Our target is an NHL repeat containing protein from Adineta steineri.

Target sequence: MFWPPNALNGTIIVGHISGINGNTSMDLDTPLGIALDEHNSWLYVADSNNHRIQRYTLTDTWPCNGTTVAGGNGSGPRSNQLSYPSYIKISNKTGTLYIADSGNNRIQRWDQGATEGVTIAGDLNGNLGSNDTMFNSPQGLAINHNETLMYVTDTNNNRIQRFQLI

Starting minibinder: MLKPLGRIRLSGFNPEADPDDAAEFESMSPEEQAETREFNQLLNEARQYYLDRGAKDVSGISLEAFEAFLHAAE

A model of the two together, with the target as the first chain:
């Protein structure tokens, strides 16, 4: 078991028990995806309507403060912004976050501790498209075990695109 | 920027059951074959997820269903 049952049983780790939305370190608004880093006991949440990725420490008692680790600088296509992020994948090798930045039609990479991300797929300026390098509202991604390939669900183009990750 | 490698079919590539897909698979390099098997395993996890929840036919899951599985699997 990669997290202790007593620390998590019966405890709401993300958001409020009542479902109250908010923009504080303890609140979430429309969380769409989560990712677990077992080595560090961290839970990452795509806090979509707050345009940020939150991190929570699984060993904390609830309620606990999250930490904004990506975005949180308003909705937009700048390198330190996200727009309706919907999915997170964590590199097992480096702890790097790969984020489906759905509202900006791109995949962002955010290294641990970074204050801005790098667009690794899709449009730098957040424009949608249907060619081989662009997306329309990508909602999910998967990375193979050796982290050499990335698959992106290019949702509103009704396709999955594949990318060489290394 | 990552190098794009093209599109993946959710329901059309089944080398174990389709002779045309089997021929395409056999033409791949060993690395490509391994990558294809790995994606098929993920796709089969998605199929099993829906079978466990009462689905009767998972041979061709939609993109929406596959995305929902990814969100639930985290």
């Amino acid at each position: 078991m990669f997290w202790p049952p007593n620390a998590l049983n019966g405890t709401i780790i993300v958001g409020h028990i009542s479902g109250i939305n908010g923009n504080t370190s303890m609140d979430l608004d429309t969380p769409l995806g989560i990712a677990l880093d077992e080595h560090n006991s961290w839970l990452y949440v795509a806090d979509s309507n707050n345009h940020r990725i939150q991190r929570y420490t699984l060993t904390d008692t609830w309620p606990c403060n999250g930490t904004t680790v990506a975005g949180g600088n308003g909705s937009g296509p700048r390198s330190n912004q996200l727009s309706y992020p919907s999915y997170i994948k964590i590199s097992n090798k480096t702890g790097t976050l790969y984020i489906a930045d759905s509202g900006n039609n791109r995949i962002q990479r955010w290294d641990q501790g970074a204050t801005e991300g790098v667009t690794i797929a899709g449009d730098l300026n957040g424009n949608l498209g249907s060619n081989d390098t662009m997306f329309n509202s990508p909602q999910g991604l998967a990375i193979n075990h050796n982290e050499t390939l990335m698959y992106v669900t290019d949702t509103n183009n009704n396709r999955i695109q594949r990318f060489q990750l290394i | 920027m990552l190098k794009p490698l093209g599109r993946i079919r959710l329901s059309g590539f089944n080398p174990e059951a389709d002779p045309d897909d089997a021929a395409e698979f056999e033409s791949m390099s060993p690395e490509e074959q391994a990558e294809t098997r790995e994606f098929n395993q993920l796709l089969n996890e998605a199929r099993q997820y829906y079978l466990d929840r009462g689905a009767k036919d998972v041979s061709g899951i939609s993109l929406e269903a596959f995305e929902a599985f990814l969100h639930a699997a985290e």

All structures and binding effects here come from computation, not measurement.

## Mutant 1: K3I+G6S

We begin with K3I+G6S. The binder's K3, in the opening loop, and G6, in the first strand, make backbone hydrogen bonds to target Q164 and R162, respectively. Applied to this binder, the pair is predicted to be detrimental to binding. The mutant cannot be placed reliably, so contacts don't tell us why. The starting design remains our baseline.

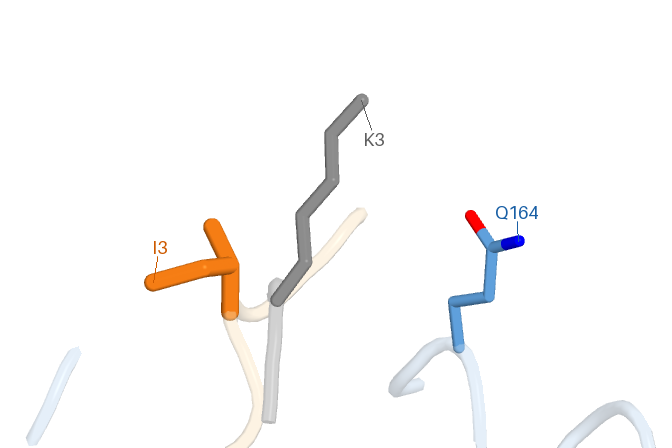
K3I beside target Q164, with the old side chain gray, the new one orange and target residues blue. Only one of the repeated predictions is pictured each time, with dashes for its possible hydrogen bonds; some don't hold up in repeat predictions, and the text doesn't count them.

## Mutant 2: G6D+P19A

G6D+P19A changes that same glycine opposite target R162, plus a first-helix proline with no lasting target contact. This mutant shows roughly unchanged predicted binding. Its placement is uncertain, though, so we can't say how aspartate is accommodated. We keep neither edit.

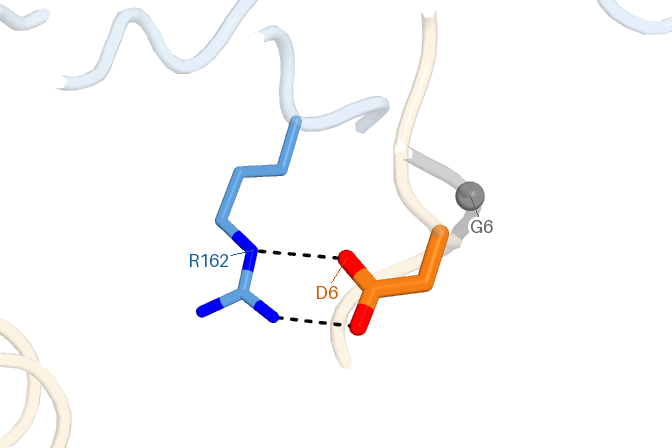
G6D beside target R162.

## Mutant 3: F66L

In the binder's third helix, F66 rests against target T153 and I160. F66L renders the binder more potent in predicted binding. The binder shifts, and leucine meets target Y151. Binder P4 and R7 gain contact with target D132, while binder I8 loses target Y151 and R162. Perhaps a smaller, still hydrophobic side chain lets the helix settle differently. This becomes the baseline.

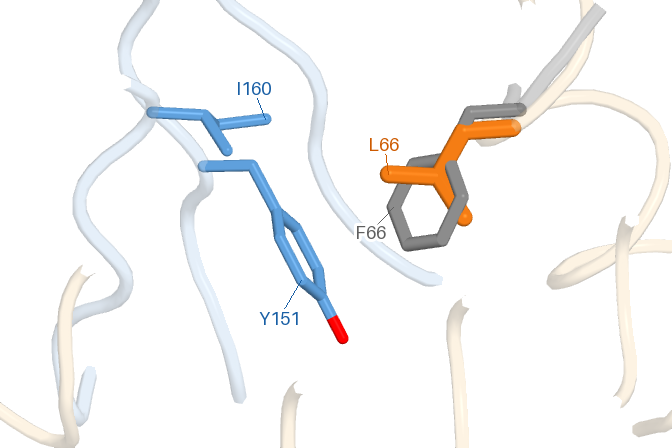
F66L with target Y151 and I160, the old binder overlaid on the new pose.

## Mutant 4: H71A

Further along that helix, H71 now hydrogen-bonds to the backbone of target I143 and touches N144 and H145. From what the model says, H71A likely diminishes binding greatly. No dependable pose emerges, but alanine lacks the ring that made that bond, so we may have removed an anchor. Histidine stays.

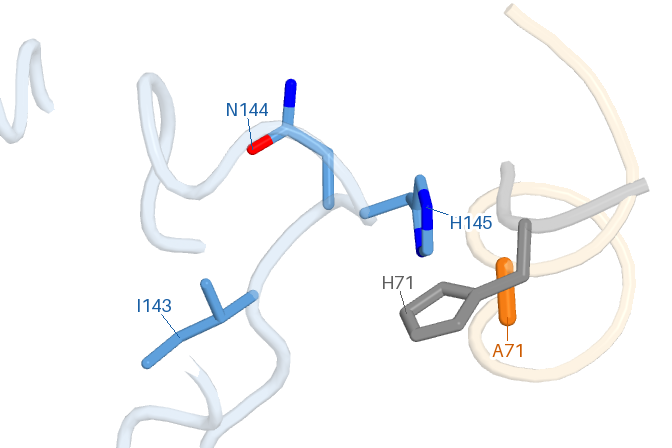
H71A overlaid on the earlier pose, with target I143, N144 and H145.

## Mutant 5: G6L

Back on the binder's strand, G6L replaces the glycine paired with target R162. For this mutant, predicted binding deteriorates sharply, and its position is unresolved. Leucine may crowd the strand pairing, although aspartate was tolerated alongside P19A, so glycine isn't an absolute requirement. The baseline stands.

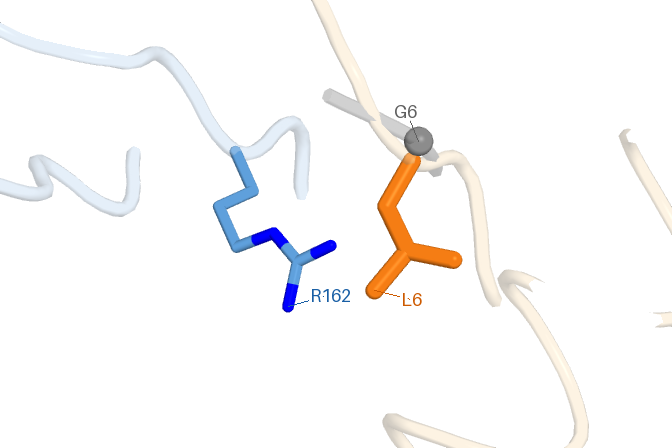
G6L beside target R162.

## Mutant 6: K3S+R7W

Binder K3 bonds to target Q164 through its backbone, while strand residue R7 touches target D132, Q161 and the similarly charged R159. Here's what K3S+R7W does: it lowers predicted affinity. Serine keeps the backbone bond. Tryptophan keeps R159 and Q161 but loses D132, and binder E24 loses its salt bridge to target R159. Arginine may suit the acidic D132 better, but we can't separate the edits, and both are dropped.

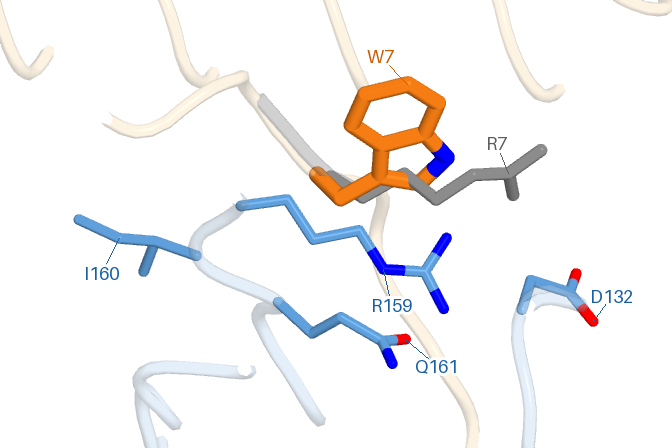
R7W with target D132, R159, I160 and Q161.

## Mutant 7: E67P+E74Q

The binder's third-helix E67 forms a salt bridge with target K89 and a hydrogen bond to I143's backbone. Its terminal E74 hydrogen-bonds to target N144, H145 and N146. E67P+E74Q is predicted to be highly detrimental to binding, with no trustworthy pose. Both edits remove a negative charge, and proline can disrupt a helix; either effect could contribute. We retain both glutamates.

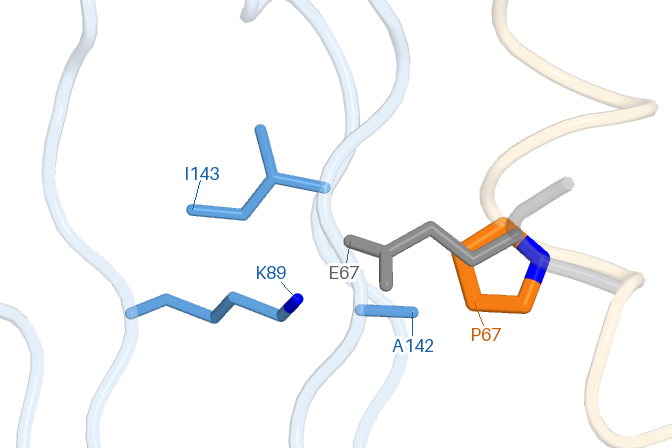
E67P overlaid on the earlier pose, with target K89, A142 and I143.

## Mutant 8: R9P+L63I

On the binder's strand, R9 only grazes target N158 and R159; in its third helix, L63 lies against target G140, L141 and A142. The R9P+L63I mutant shows much better predicted binding. Proline remains peripheral, while isoleucine keeps leucine's partners and adds target Y87 and Y151. Its branching may fit those rings better, and proline may stiffen the strand's end, but neither edit gets sole credit. Both enter the baseline.

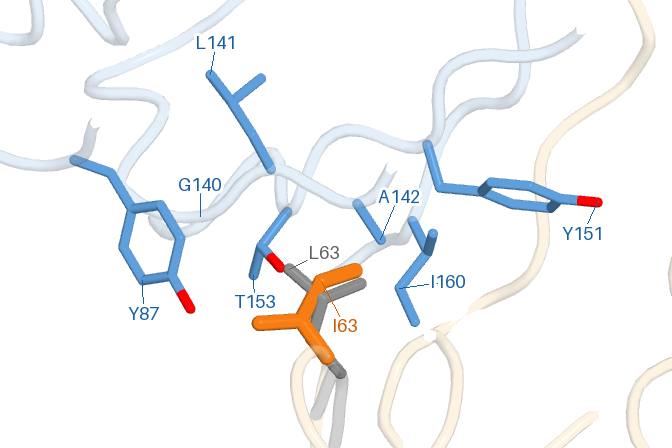
L63I with target Y87, G140, L141, A142 and Y151.

## Mutant 9: L70Y

The binder's L70, also in the third helix, leans on target Y151. L70Y renders the binder far less potent in modelled binding. Tyrosine still touches Y151, but binder E67 and H71 both lose their hydrogen bonds to target I143. The larger ring plausibly nudges the helix away from those anchors. We keep leucine.

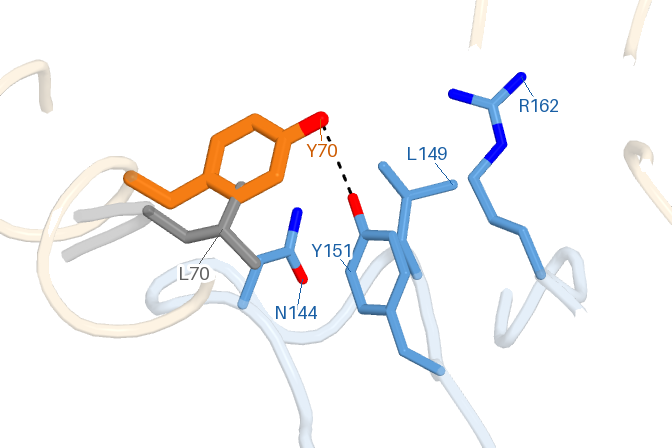
L70Y with target N144, L149, Y151 and R162.

## Mutant 10: L42V+L70H

L42V+L70H changes leucines in the binder's second and third helices, both touching target Y151. According to the model, this likely has little effect on binding. Histidine hydrogen-bonds to Y151 and reaches target N144, but valine only skims Y151, and binder E38 loses its salt bridge to target R162. Gains and losses may cancel. The baseline is unchanged.

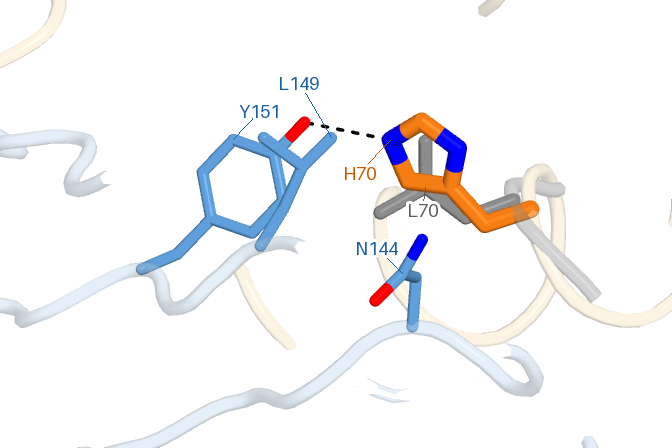
L70H with target N144, L149 and Y151.

## Mutant 11: L2M+E74V

Now we edit both ends of the binder. L2 pairs backbones with target I120 and nestles against I120, F163 and L165; binder E74 bonds to the target's N144–N146 loop. For L2M+E74V, computed binding deteriorates markedly, leaving no reliable pose. Methionine may fit the hydrophobic patch less well, or valine's inability to make side-chain hydrogen bonds may matter. Neither is kept.

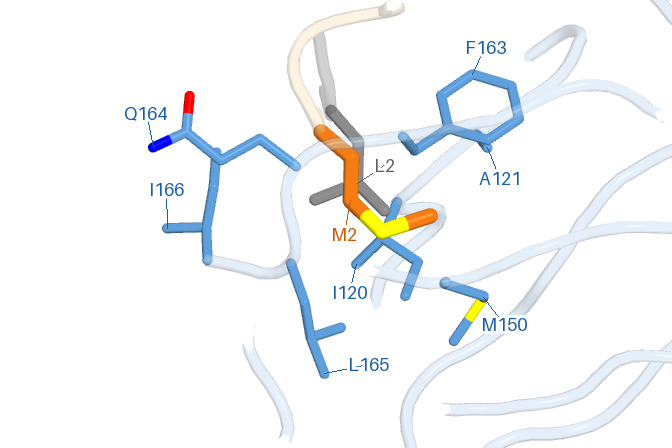
L2M with target I120, M150, F163 and L165.

## Mutant 12: L2V+F39E

L2V+F39E shortens that same leucine and replaces a second-helix phenylalanine touching target Y151, I160, Q161 and R162. Here's what the pair does: it greatly lowers predicted affinity. With the pose uncertain, we can only suspect that valine underfills its patch or that glutamate buries a charge unfavorably. We stay with the baseline.

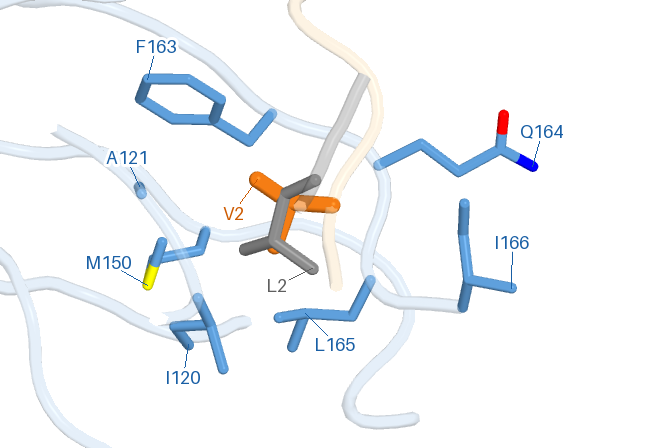
L2V with target I120, M150, F163 and L165.

## Mutant 13: L5A+G6Y

Binder strand residues L5 and G6 both bond to target R162's backbone, and L5 also lies against target R162, F163 and Q164. Applied here, L5A+G6Y is predicted to be severely detrimental to binding. There is no convincing placement. Alanine offers less packing surface, and tyrosine might obstruct the paired strands. We discard both.

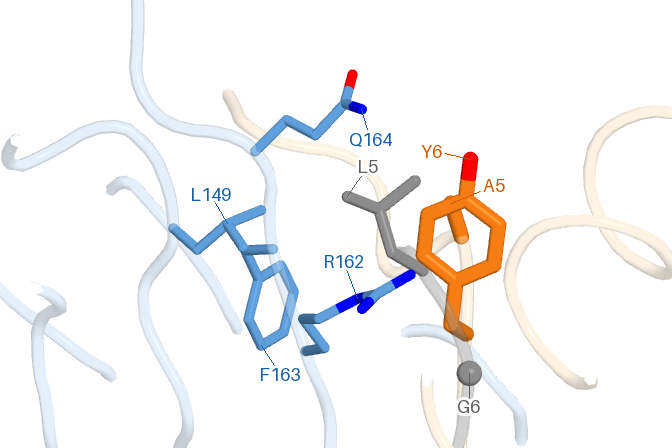
L5A+G6Y with target L149, R162, F163 and Q164.

## Mutant 14: E35N+F39L

In the binder's second helix, E35 makes a salt bridge and a backbone hydrogen bond to target R162, while binder F39 touches target Y151 and I160 through R162. The E35N+F39L mutant shows better predicted binding. Asparagine keeps the hydrogen bond without the salt bridge, and leucine keeps just Y151 and R162. These contacts don't explain the gain, but position 39 apparently needs no aromatic ring. Both edits join the baseline.

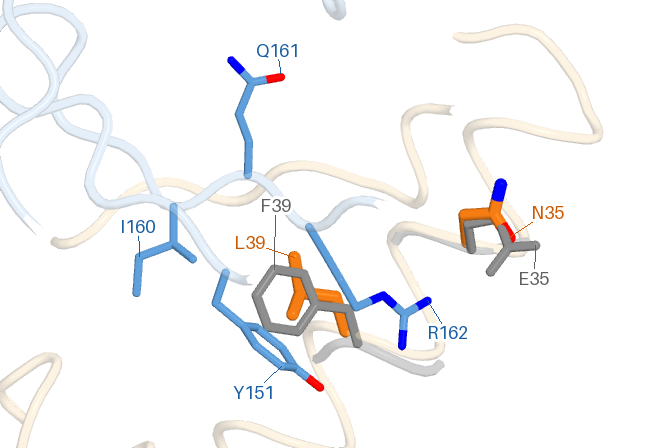
E35N+F39L with target Y151, I160, Q161 and R162.

## Mutant 15: L42R+L66A

Binder L42 and L66 meet target Y151 from the second and third helices. L42R+L66A is predicted to render the binder much less potent. Arginine merely brushes target Y151 and R162, alanine makes no consistent contact, and binder I63 loses target Y87, G140 and L141. Together, the edits seem to loosen the hydrophobic cluster around Y151. Both leucines stay.

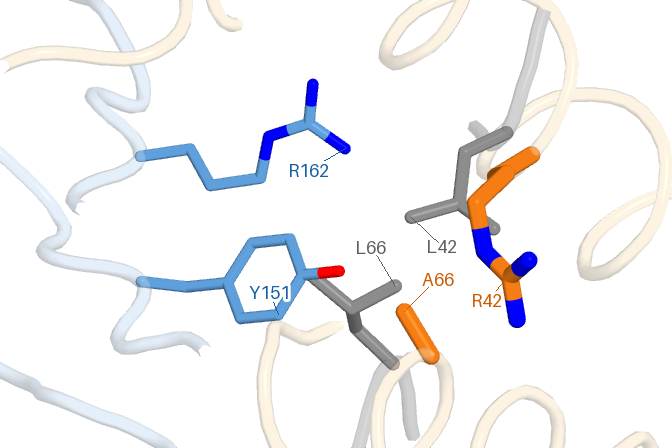
L42R+L66A with target Y151 and R162.

## Mutant 16: I8V+E32M

The binder's strand residue I8 pairs backbones with target I160, and its second-helix E32 sits near target D132, another negative charge. From what the model says, I8V+E32M likely enhances binding. Valine preserves the pairing and methionine settles against D132, although binder E74 loses its hydrogen bond to target N144. Relief of charge repulsion is a plausible reason, but valine may contribute too. We carry both forward.

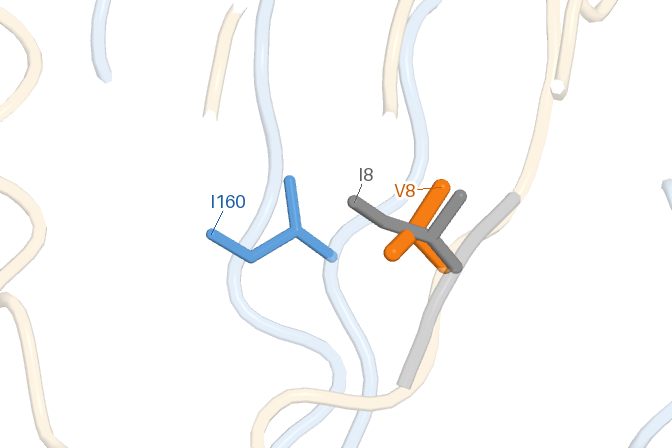
I8V beside target I160.

## Mutant 17: G6N+P9Y

G6N+P9Y changes the binder strand's glycine, paired with target R162, and its proline, lightly touching target N158 and R159. For this mutant, binding is expected to deteriorate substantially. Asparagine adds a hydrogen bond to R162 and tyrosine rests on N158, but binder L5 loses a hydrogen bond to R162, and binder P4 and M32 lose target T133 and D132, respectively. The new contacts may come at their neighbors' expense. We keep the baseline.

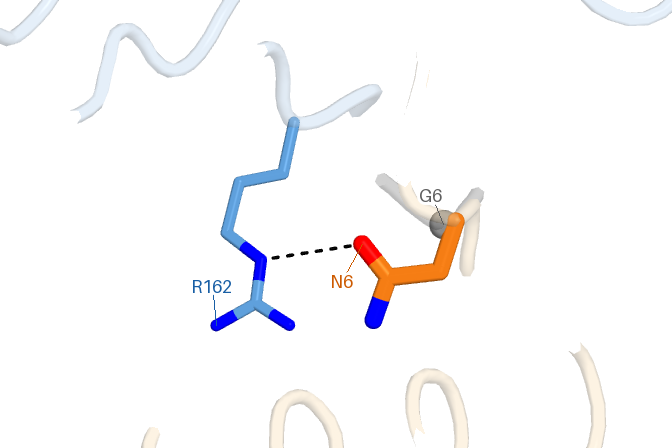
G6N beside target R162.

## The design and its target

Our best design carries I8V+R9P+E32M+E35N+F39L+L63I+F66L. It is predicted to bind far better than the start, with a confidently modelled interface.

Final sequence: MLKPLGRVPLSGFNPEADPDDAAEFESMSPEMQANTRELNQLLNEARQYYLDRGAKDVSGISIEALEAFLHAAE

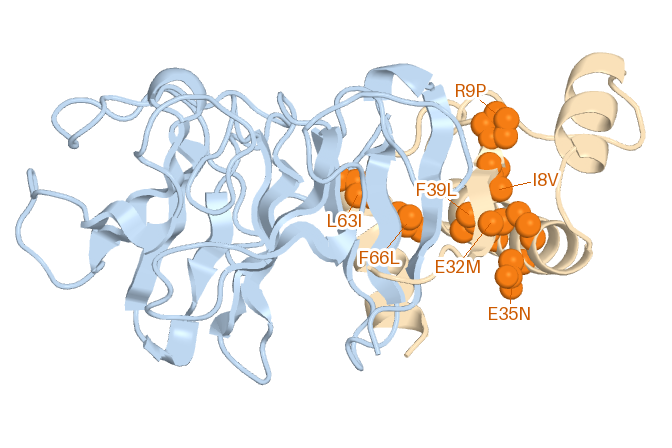
The final complex, with the target pale blue, the binder pale orange and side chains that differ from the start as orange spheres.

So what does this target want? The predictions favor a binder strand whose positions 5, 6 and 8 pair backbones with target R162 and I160, with binder L2 and L5 covering the patch around target F163. Glycine is the safest choice at binder position 6. Near target D132, they favor binder R7 and, tentatively, uncharged M32.

Around target Y151, they favor medium-sized aliphatic side chains: leucines at binder positions 39, 42, 66 and 70, and isoleucine at 63. Beside that cluster, they favor polar anchors, with binder E67 reaching target K89 and binder H71 bonding to target I143.

The clearest things to avoid in the binder are leucine at 6, tyrosine at 70 and alanine at 71. Paired edits also caution against charging or hollowing out the hydrophobic cluster, putting proline in the third helix, and replacing L2 or E74.